Side-chain substitutions in a minibinder against a PaaI family thioesterase

The target is a PaaI family thioesterase from Alphaproteobacteria.

Target sequence: MTQIQTEPQANNSAAAAQNPAAGARVATTELIREVVKTSPFTEWTGCEVIRCEAGVAELQMPYRKDLTQHHGFIHGGVIGFLSDNVSAWAAASVVGDVVTADYSVKLLSPGIGEAFYARGEVVKANKRLVAVESRVYAINEGKRKLVAMGTATILPV

Starting binder sequence: NDSPFLSAAERREMEANLYESAFREMAESGGTREELELIADLYRQAAPDEQEKADELMREFEQQ

Nothing here is measured; every structure and outcome is a computed prediction.

1. The design S3→A alters a binder loop residue that has no steady contact with the target. Set against the starting sequence, which is the incumbent, its predicted binding is equivalent, and it is not adopted. Alanine makes no steady contact either, which suggests that the serine hydroxyl contributes little.

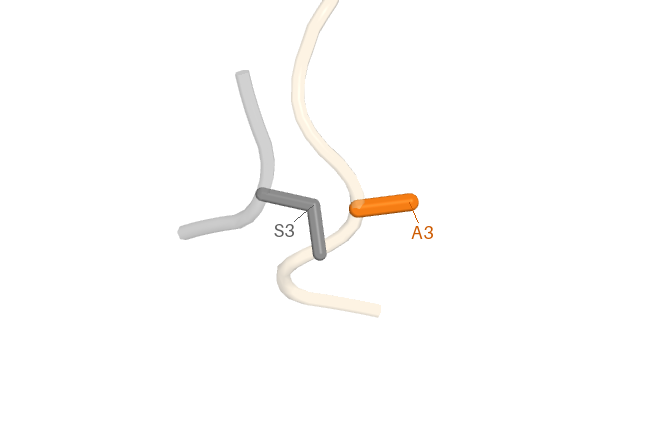
S3→A, with no target residue near enough to draw; close-ups show the old side chain in gray, the new in orange and target residues in blue. Dashes in these pictures mark polar contacts in a single prediction; the text counts only contacts that most of the models share.

2. In P4→S/E35→D/L38→V, P4 has no steady partner, while on helix 2, E35 hydrogen-bonds to target S109 and pairs with target K145, and L38 rests against target L108. The prediction is a regression from the incumbent. No reliable pose emerges. Both helix side chains become shorter and may no longer reach their partners, though the three effects cannot be separated.

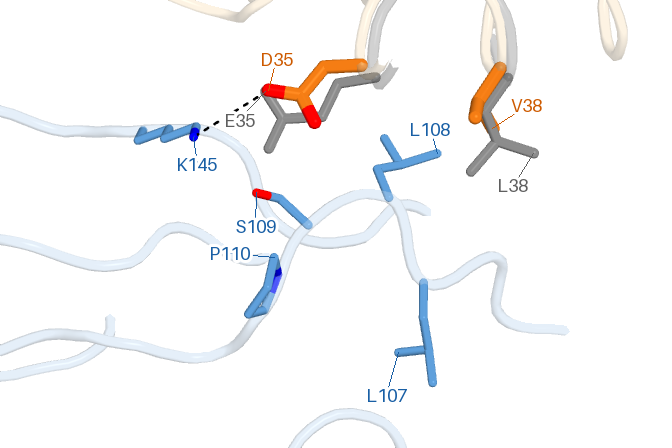
E35→D/L38→V beside target L108, S109 and K145.

3. F5→Y/L18→Y/E35→L changes loop residue F5, which lies against target K124 to N126 and L129 to A131; helix 1 residue L18, against target E133 and M149; and E35, the partner of target S109 and K145. With these substitutions, recognition is expected to deteriorate sharply. The binder cannot be placed with confidence. Crowding by the tyrosines and loss of the salt bridge are both plausible causes.

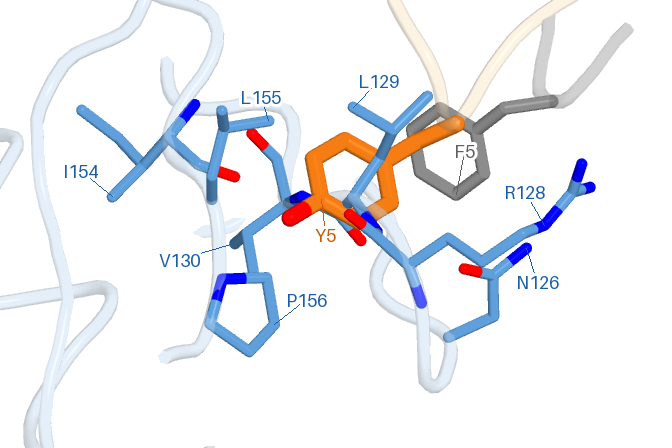
F5→Y, overlaid on the incumbent's pose, near target N126, L129 and V130.

4. A22→S adds a hydroxyl to a helix 1 residue that touches target M149. Compared with the incumbent, its modelled binding is far better, and the design takes its place. S22 hydrogen-bonds to target R135, as does the backbone of binder L18, while binder E10 and M14 gain contact with target K124 and A131, respectively. A small polar group seems to suit the arginine and help seat the whole helix.

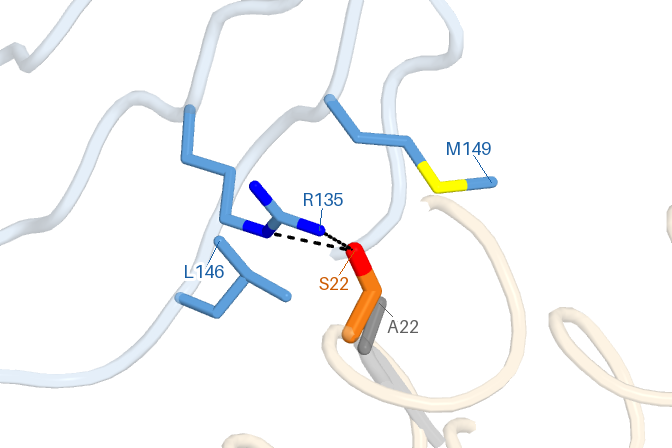
A22→S among target R135, L146 and M149.

5. S22→A/L38→F/Q51→P replaces the serine bonded to target R135, the leucine on target L108, and a helix 3 glutamine with no steady target contact. The computed result is a large regression. A22 returns to target M149 and F38 still meets target L108, but binder E10 and M14 lose target K124 and A131. Design 4 makes the missing hydroxyl a likely cause, and proline may also disturb helix 3.

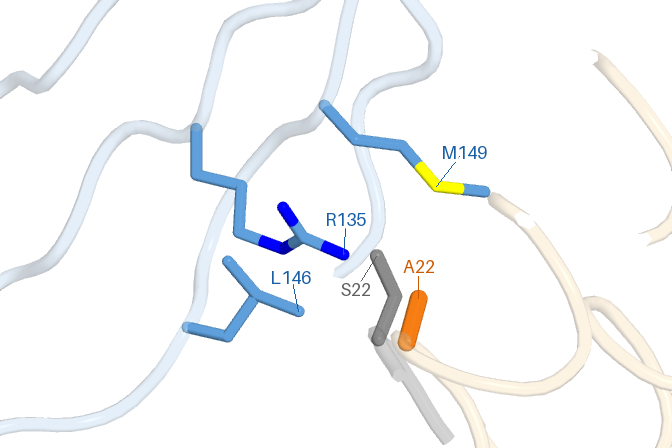
S22→A among target R135, L146 and M149.

6. M26→Q affects a helix 1 residue lying against target L108, K145 and L146. Should it be made, predicted recognition stays about the same, so the incumbent stands. Of those partners, glutamine keeps only L146. The binder's N-terminal loop also shifts, from target K124 and A125 toward A101, L129 and L155, and the gains may offset the losses.

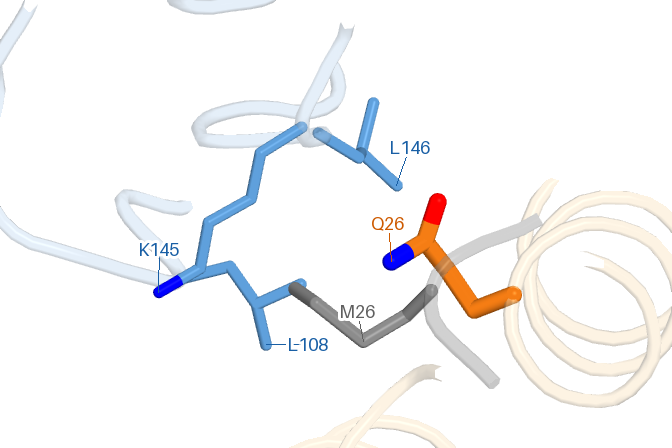
M26→Q with target L108, K145 and L146.

7. In E10→K/L18→F/I39→V, the original E10 forms a salt bridge with target K124, L18 meets target E133, R135 and M149, and I39 touches target L108. Its binding is predicted to be far worse than the incumbent's. No dependable arrangement is found. Lysine would face another positive charge, and the ring may be too bulky for position 18, but neither is tested alone.

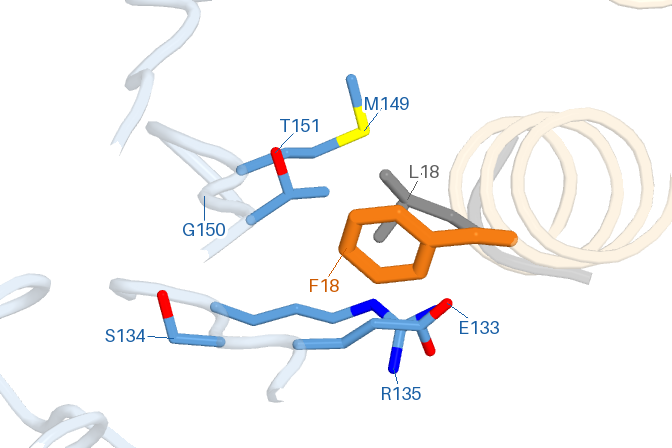
L18→F beside target E133, R135 and M149.

8. R11→Q/M26→L/S29→N changes R11, a helix 1 residue without a steady partner; M26, on target L108, K145 and L146; and loop residue S29, which grazes target R144 to L146. The prediction is an improvement, and all three pass into the new incumbent. Q11 hydrogen-bonds to target T151, L26 keeps target K145 and L146, and N29 brushes target K145. Binder F5 moves from target K124 and A125 to A101 and T153, and binder L6 reaches target L129. The new hydrogen bond may account for part of the gain.

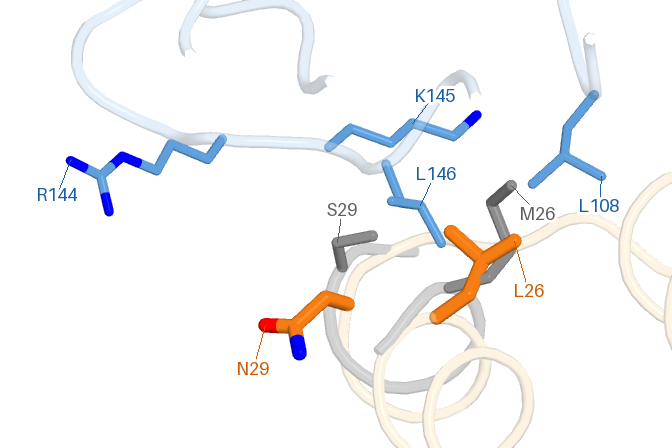
M26→L/S29→N with target L108, R144, K145 and L146.

9. Q11→G removes the side chain bonded to target T151. If it is made, recognition is expected to deteriorate, so glutamine stays. Glycine has no steady contact, although binder M14 picks up target V132 and E133. This supports a role for the hydrogen bond, with the caveat that glycine also tends to destabilize helices.

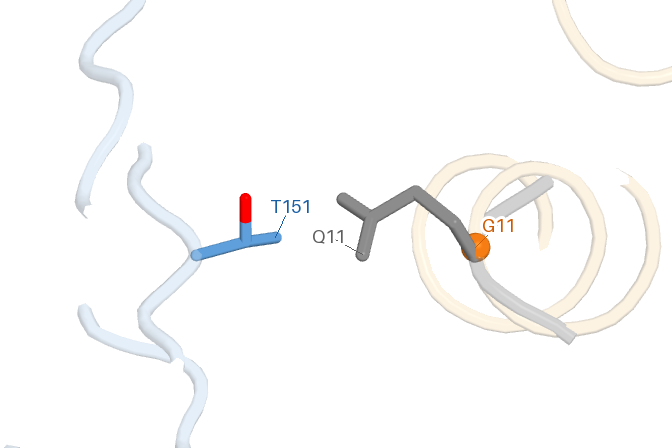
Q11→G opposite target T151.

10. Y19→F takes the hydroxyl from a helix 1 tyrosine lying against target K106 and M149. Relative to the incumbent, its computed binding is far worse. The ring retains only target M149, and the contacts of binder F5 with target T153 and binder Q11 with target T151 disappear. The hydroxyl may help orient the helix through its approach to the target lysine.

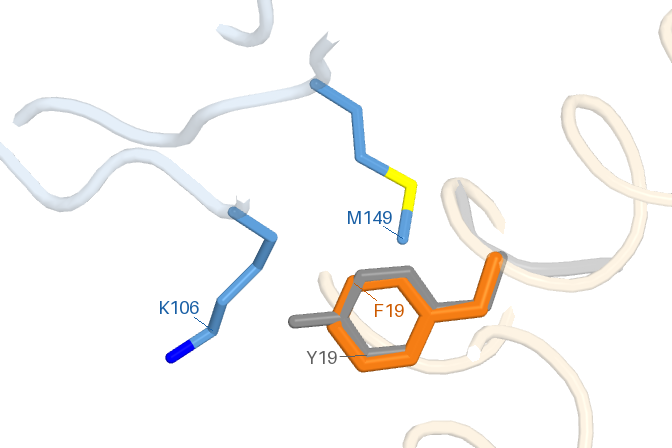
Y19→F with target K106 and M149.

11. G30→Q adds a side chain to a loop residue whose backbone hydrogen-bonds to target K145. The prediction shows no real change, and glycine is retained. The backbone bond survives, Q30 leans on the same lysine, and binder N29 bonds to the backbone of target R144. The contacts do not explain why these additions bring no benefit.

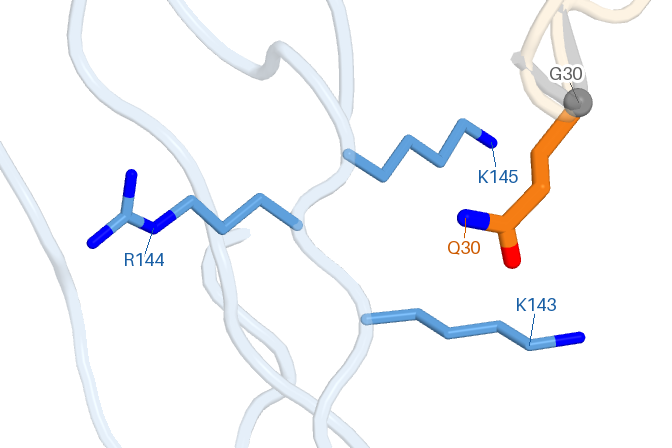
G30→Q beside target K143, R144 and K145.

12. F5→L replaces the ring resting on target A101 and T153. With leucine there, modelled recognition continues essentially unaltered, and the incumbent remains. L5 only skims target A101, D102, L129 and T153, so close packing at this loop position appears dispensable.

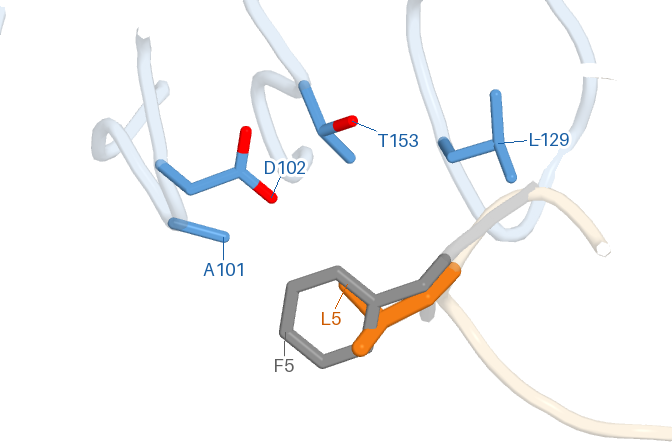
F5→L near target A101, D102, L129 and T153.

13. F5→E/L26→F/E35→R alters F5, on target A101 and T153; L26, on target K145 and L146; and E35, bonded to target S109 and K145. Weighed against the incumbent, its predicted binding is far worse. The pose becomes uncertain. Arginine could repel the target lysine, although the new charge at binder position 5 or the bulk at 26 could also matter.

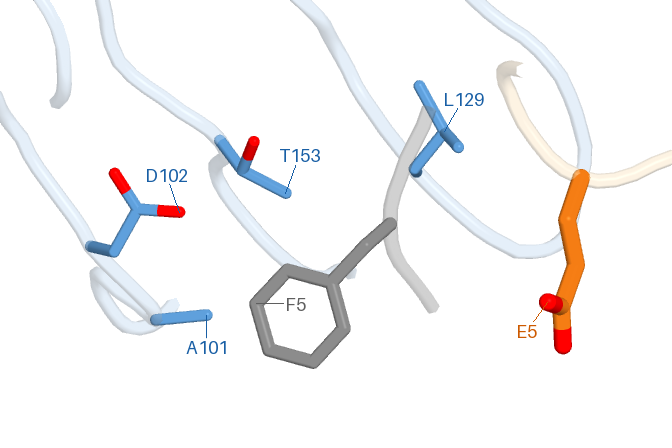
F5→E, overlaid on the incumbent's pose, near target A101, D102, L129 and T153.

14. E25→R reverses the charge of a helix 1 residue that lies against target Y137 and hydrogen-bonds to it. The computed outcome is a large regression from the incumbent. No trustworthy pose remains. Arginine cannot accept a hydrogen bond as glutamate does, and it is probably repelled by nearby target R135.

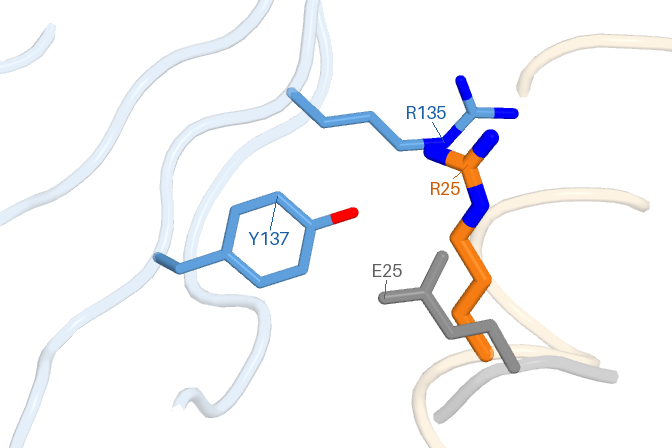
E25→R, overlaid on the incumbent's pose, with target R135 and Y137.

15. P4→A changes a loop proline in glancing contact with target R128, L129, T153 and L155. Should it be made, recognition is predicted to hold steady, and it is not carried forward. Alanine grazes the same residues, while binder F5 loses target A101. The rigidity of proline seems unimportant here.

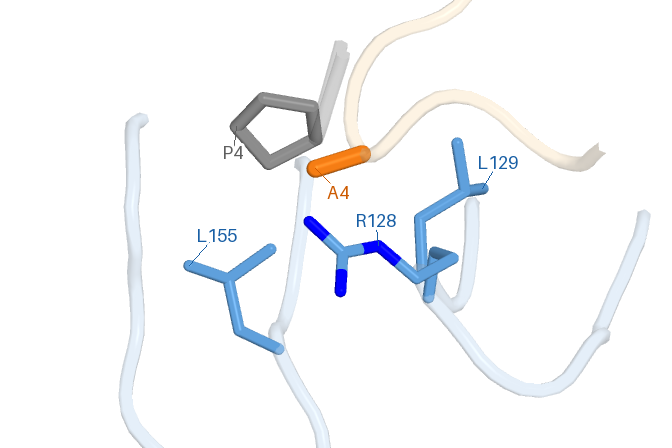
P4→A near target R128, L129 and L155.

16. In L18→Q/G30→W/T32→D, L18 sits against target E133, R135 and M149, the G30 backbone bonds to target K145, and loop residue T32 just reaches that lysine. Its modelled binding is worse than the incumbent's. Q18 keeps target E133 and bonds to the backbone of target S134 and G150; W30 keeps its backbone bond and adds target K143 and R144; D32 has no steady partner. Binder M14 gains target V132 and E133, but binder F5 and I39 lose target T153 and M149. The new polar bonds may not repay the lost nonpolar packing around that methionine, though no substitution is isolated.

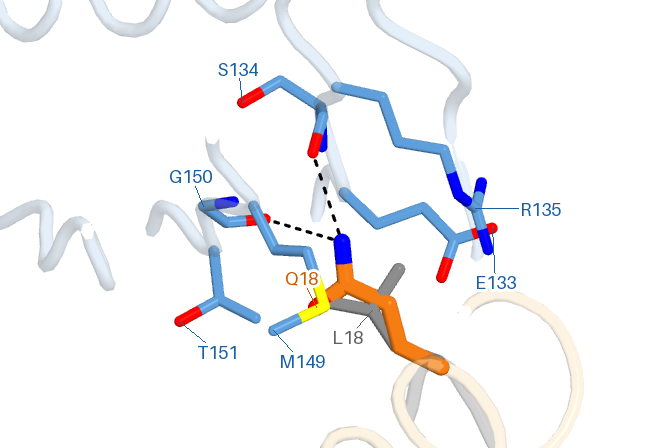
L18→Q among target E133 to R135 and M149 to T151.

17. S3→M/Q11→T/L26→I involves S3, now lightly touching target R128 and L129; Q11, bonded to target T151; and L26, on target K145 and L146. The prediction is a steep regression. The binder has no well-defined placement. Threonine may be too short to keep the bond, and two β-branched residues may strain helix 1.

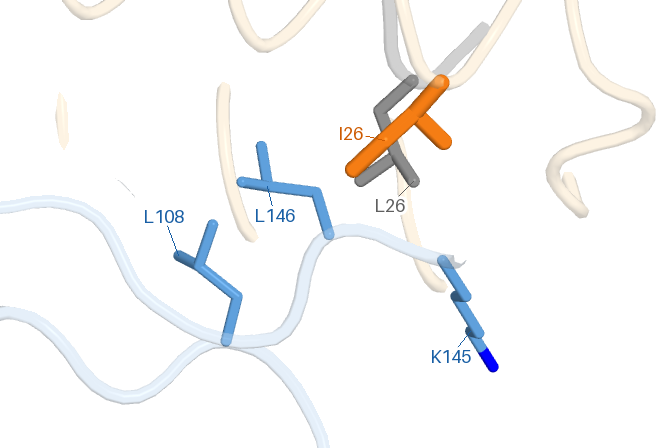
L26→I with target L108, K145 and L146.

18. E50→D shortens a binder loop residue with no steady target contact. With this substitution, recognition is expected to improve, and the design becomes the incumbent. Aspartate makes no steady contact either, so the interface does not explain the gain; an effect on the binder's own fold is possible.

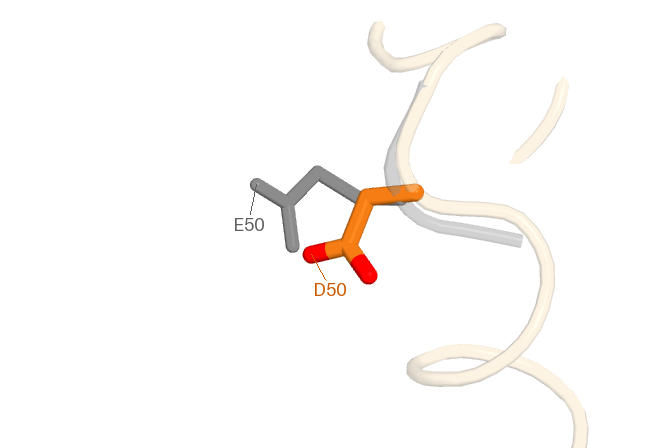
E50→D, with no target residue close enough to be shown.

19. D2→Q/L6→F/S21→Y changes D2, which brushes target R128; L6, against target L129 and A131; and helix 1 residue S21, hydrogen-bonded to target R135. Compared with the incumbent, its predicted binding is far worse. No convincing pose results. Tyrosine probably cannot fit where serine meets the arginine, but the other substitutions may share responsibility.

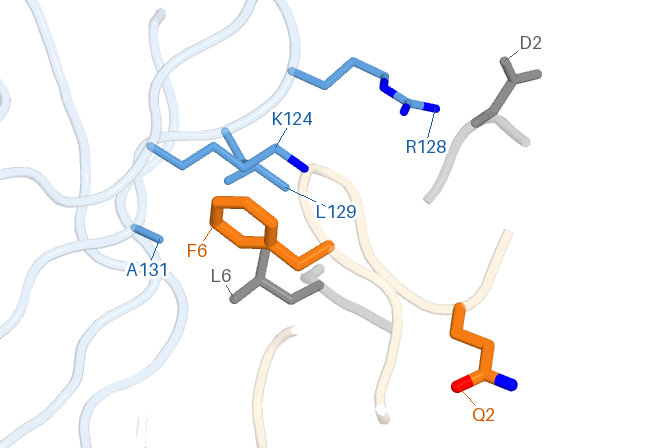
D2→Q/L6→F, overlaid on the incumbent's pose, near target K124, R128, L129 and A131.

The best overall is design 18, which carries R11→Q/A22→S/M26→L/S29→N/E50→D. Its interface is confidently modelled, and it is predicted to bind far better than the starting sequence.

Final binder sequence: NDSPFLSAAEQREMEANLYESSFRELAENGGTREELELIADLYRQAAPDDQEKADELMREFEQQ

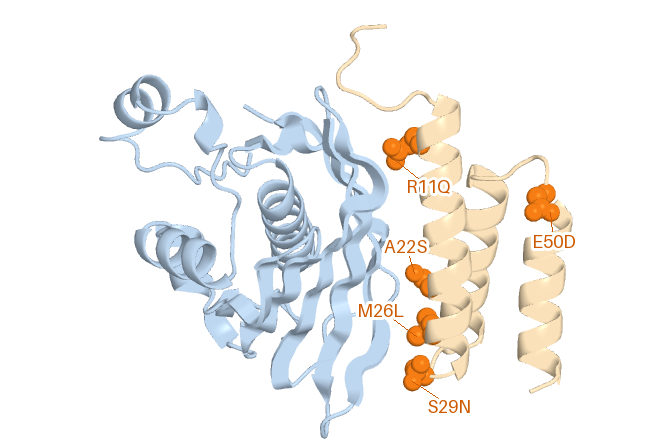
The final complex, with the target in pale blue, the binder in pale orange and side chains that differ from the start as orange spheres.

The predictions favor a binder that lays helix 1 across the target's strands, with well-placed polar groups around a nonpolar center. Single substitutions give the clearest evidence: serine at binder position 22 for target R135, glutamate at 25 for target Y137, tyrosine at 19 for target K106 and M149, and glutamine at 11 for target T151. Aspartate at binder position 50 also helps, for no evident interfacial reason.

Support is less direct for residues changed only in combination. The models favor keeping binder L18 over target M149, binder S21 beside target R135, binder L38 and I39 on target L108, and the acidic binder residues E10 and E35 opposite target K124 and K145. Binder positions 3, 4, 5, 26 and 30 each tolerate the single substitution tried, without predicted gain.

The predictions disfavor removing the hydroxyls at binder positions 19 and 22, placing glycine at 11, or putting a positive charge at 25. Positive charges at 10 and 35, and aromatic rings at 18 and 21, are probably also best avoided. Extra contacts alone do not ensure better predicted binding.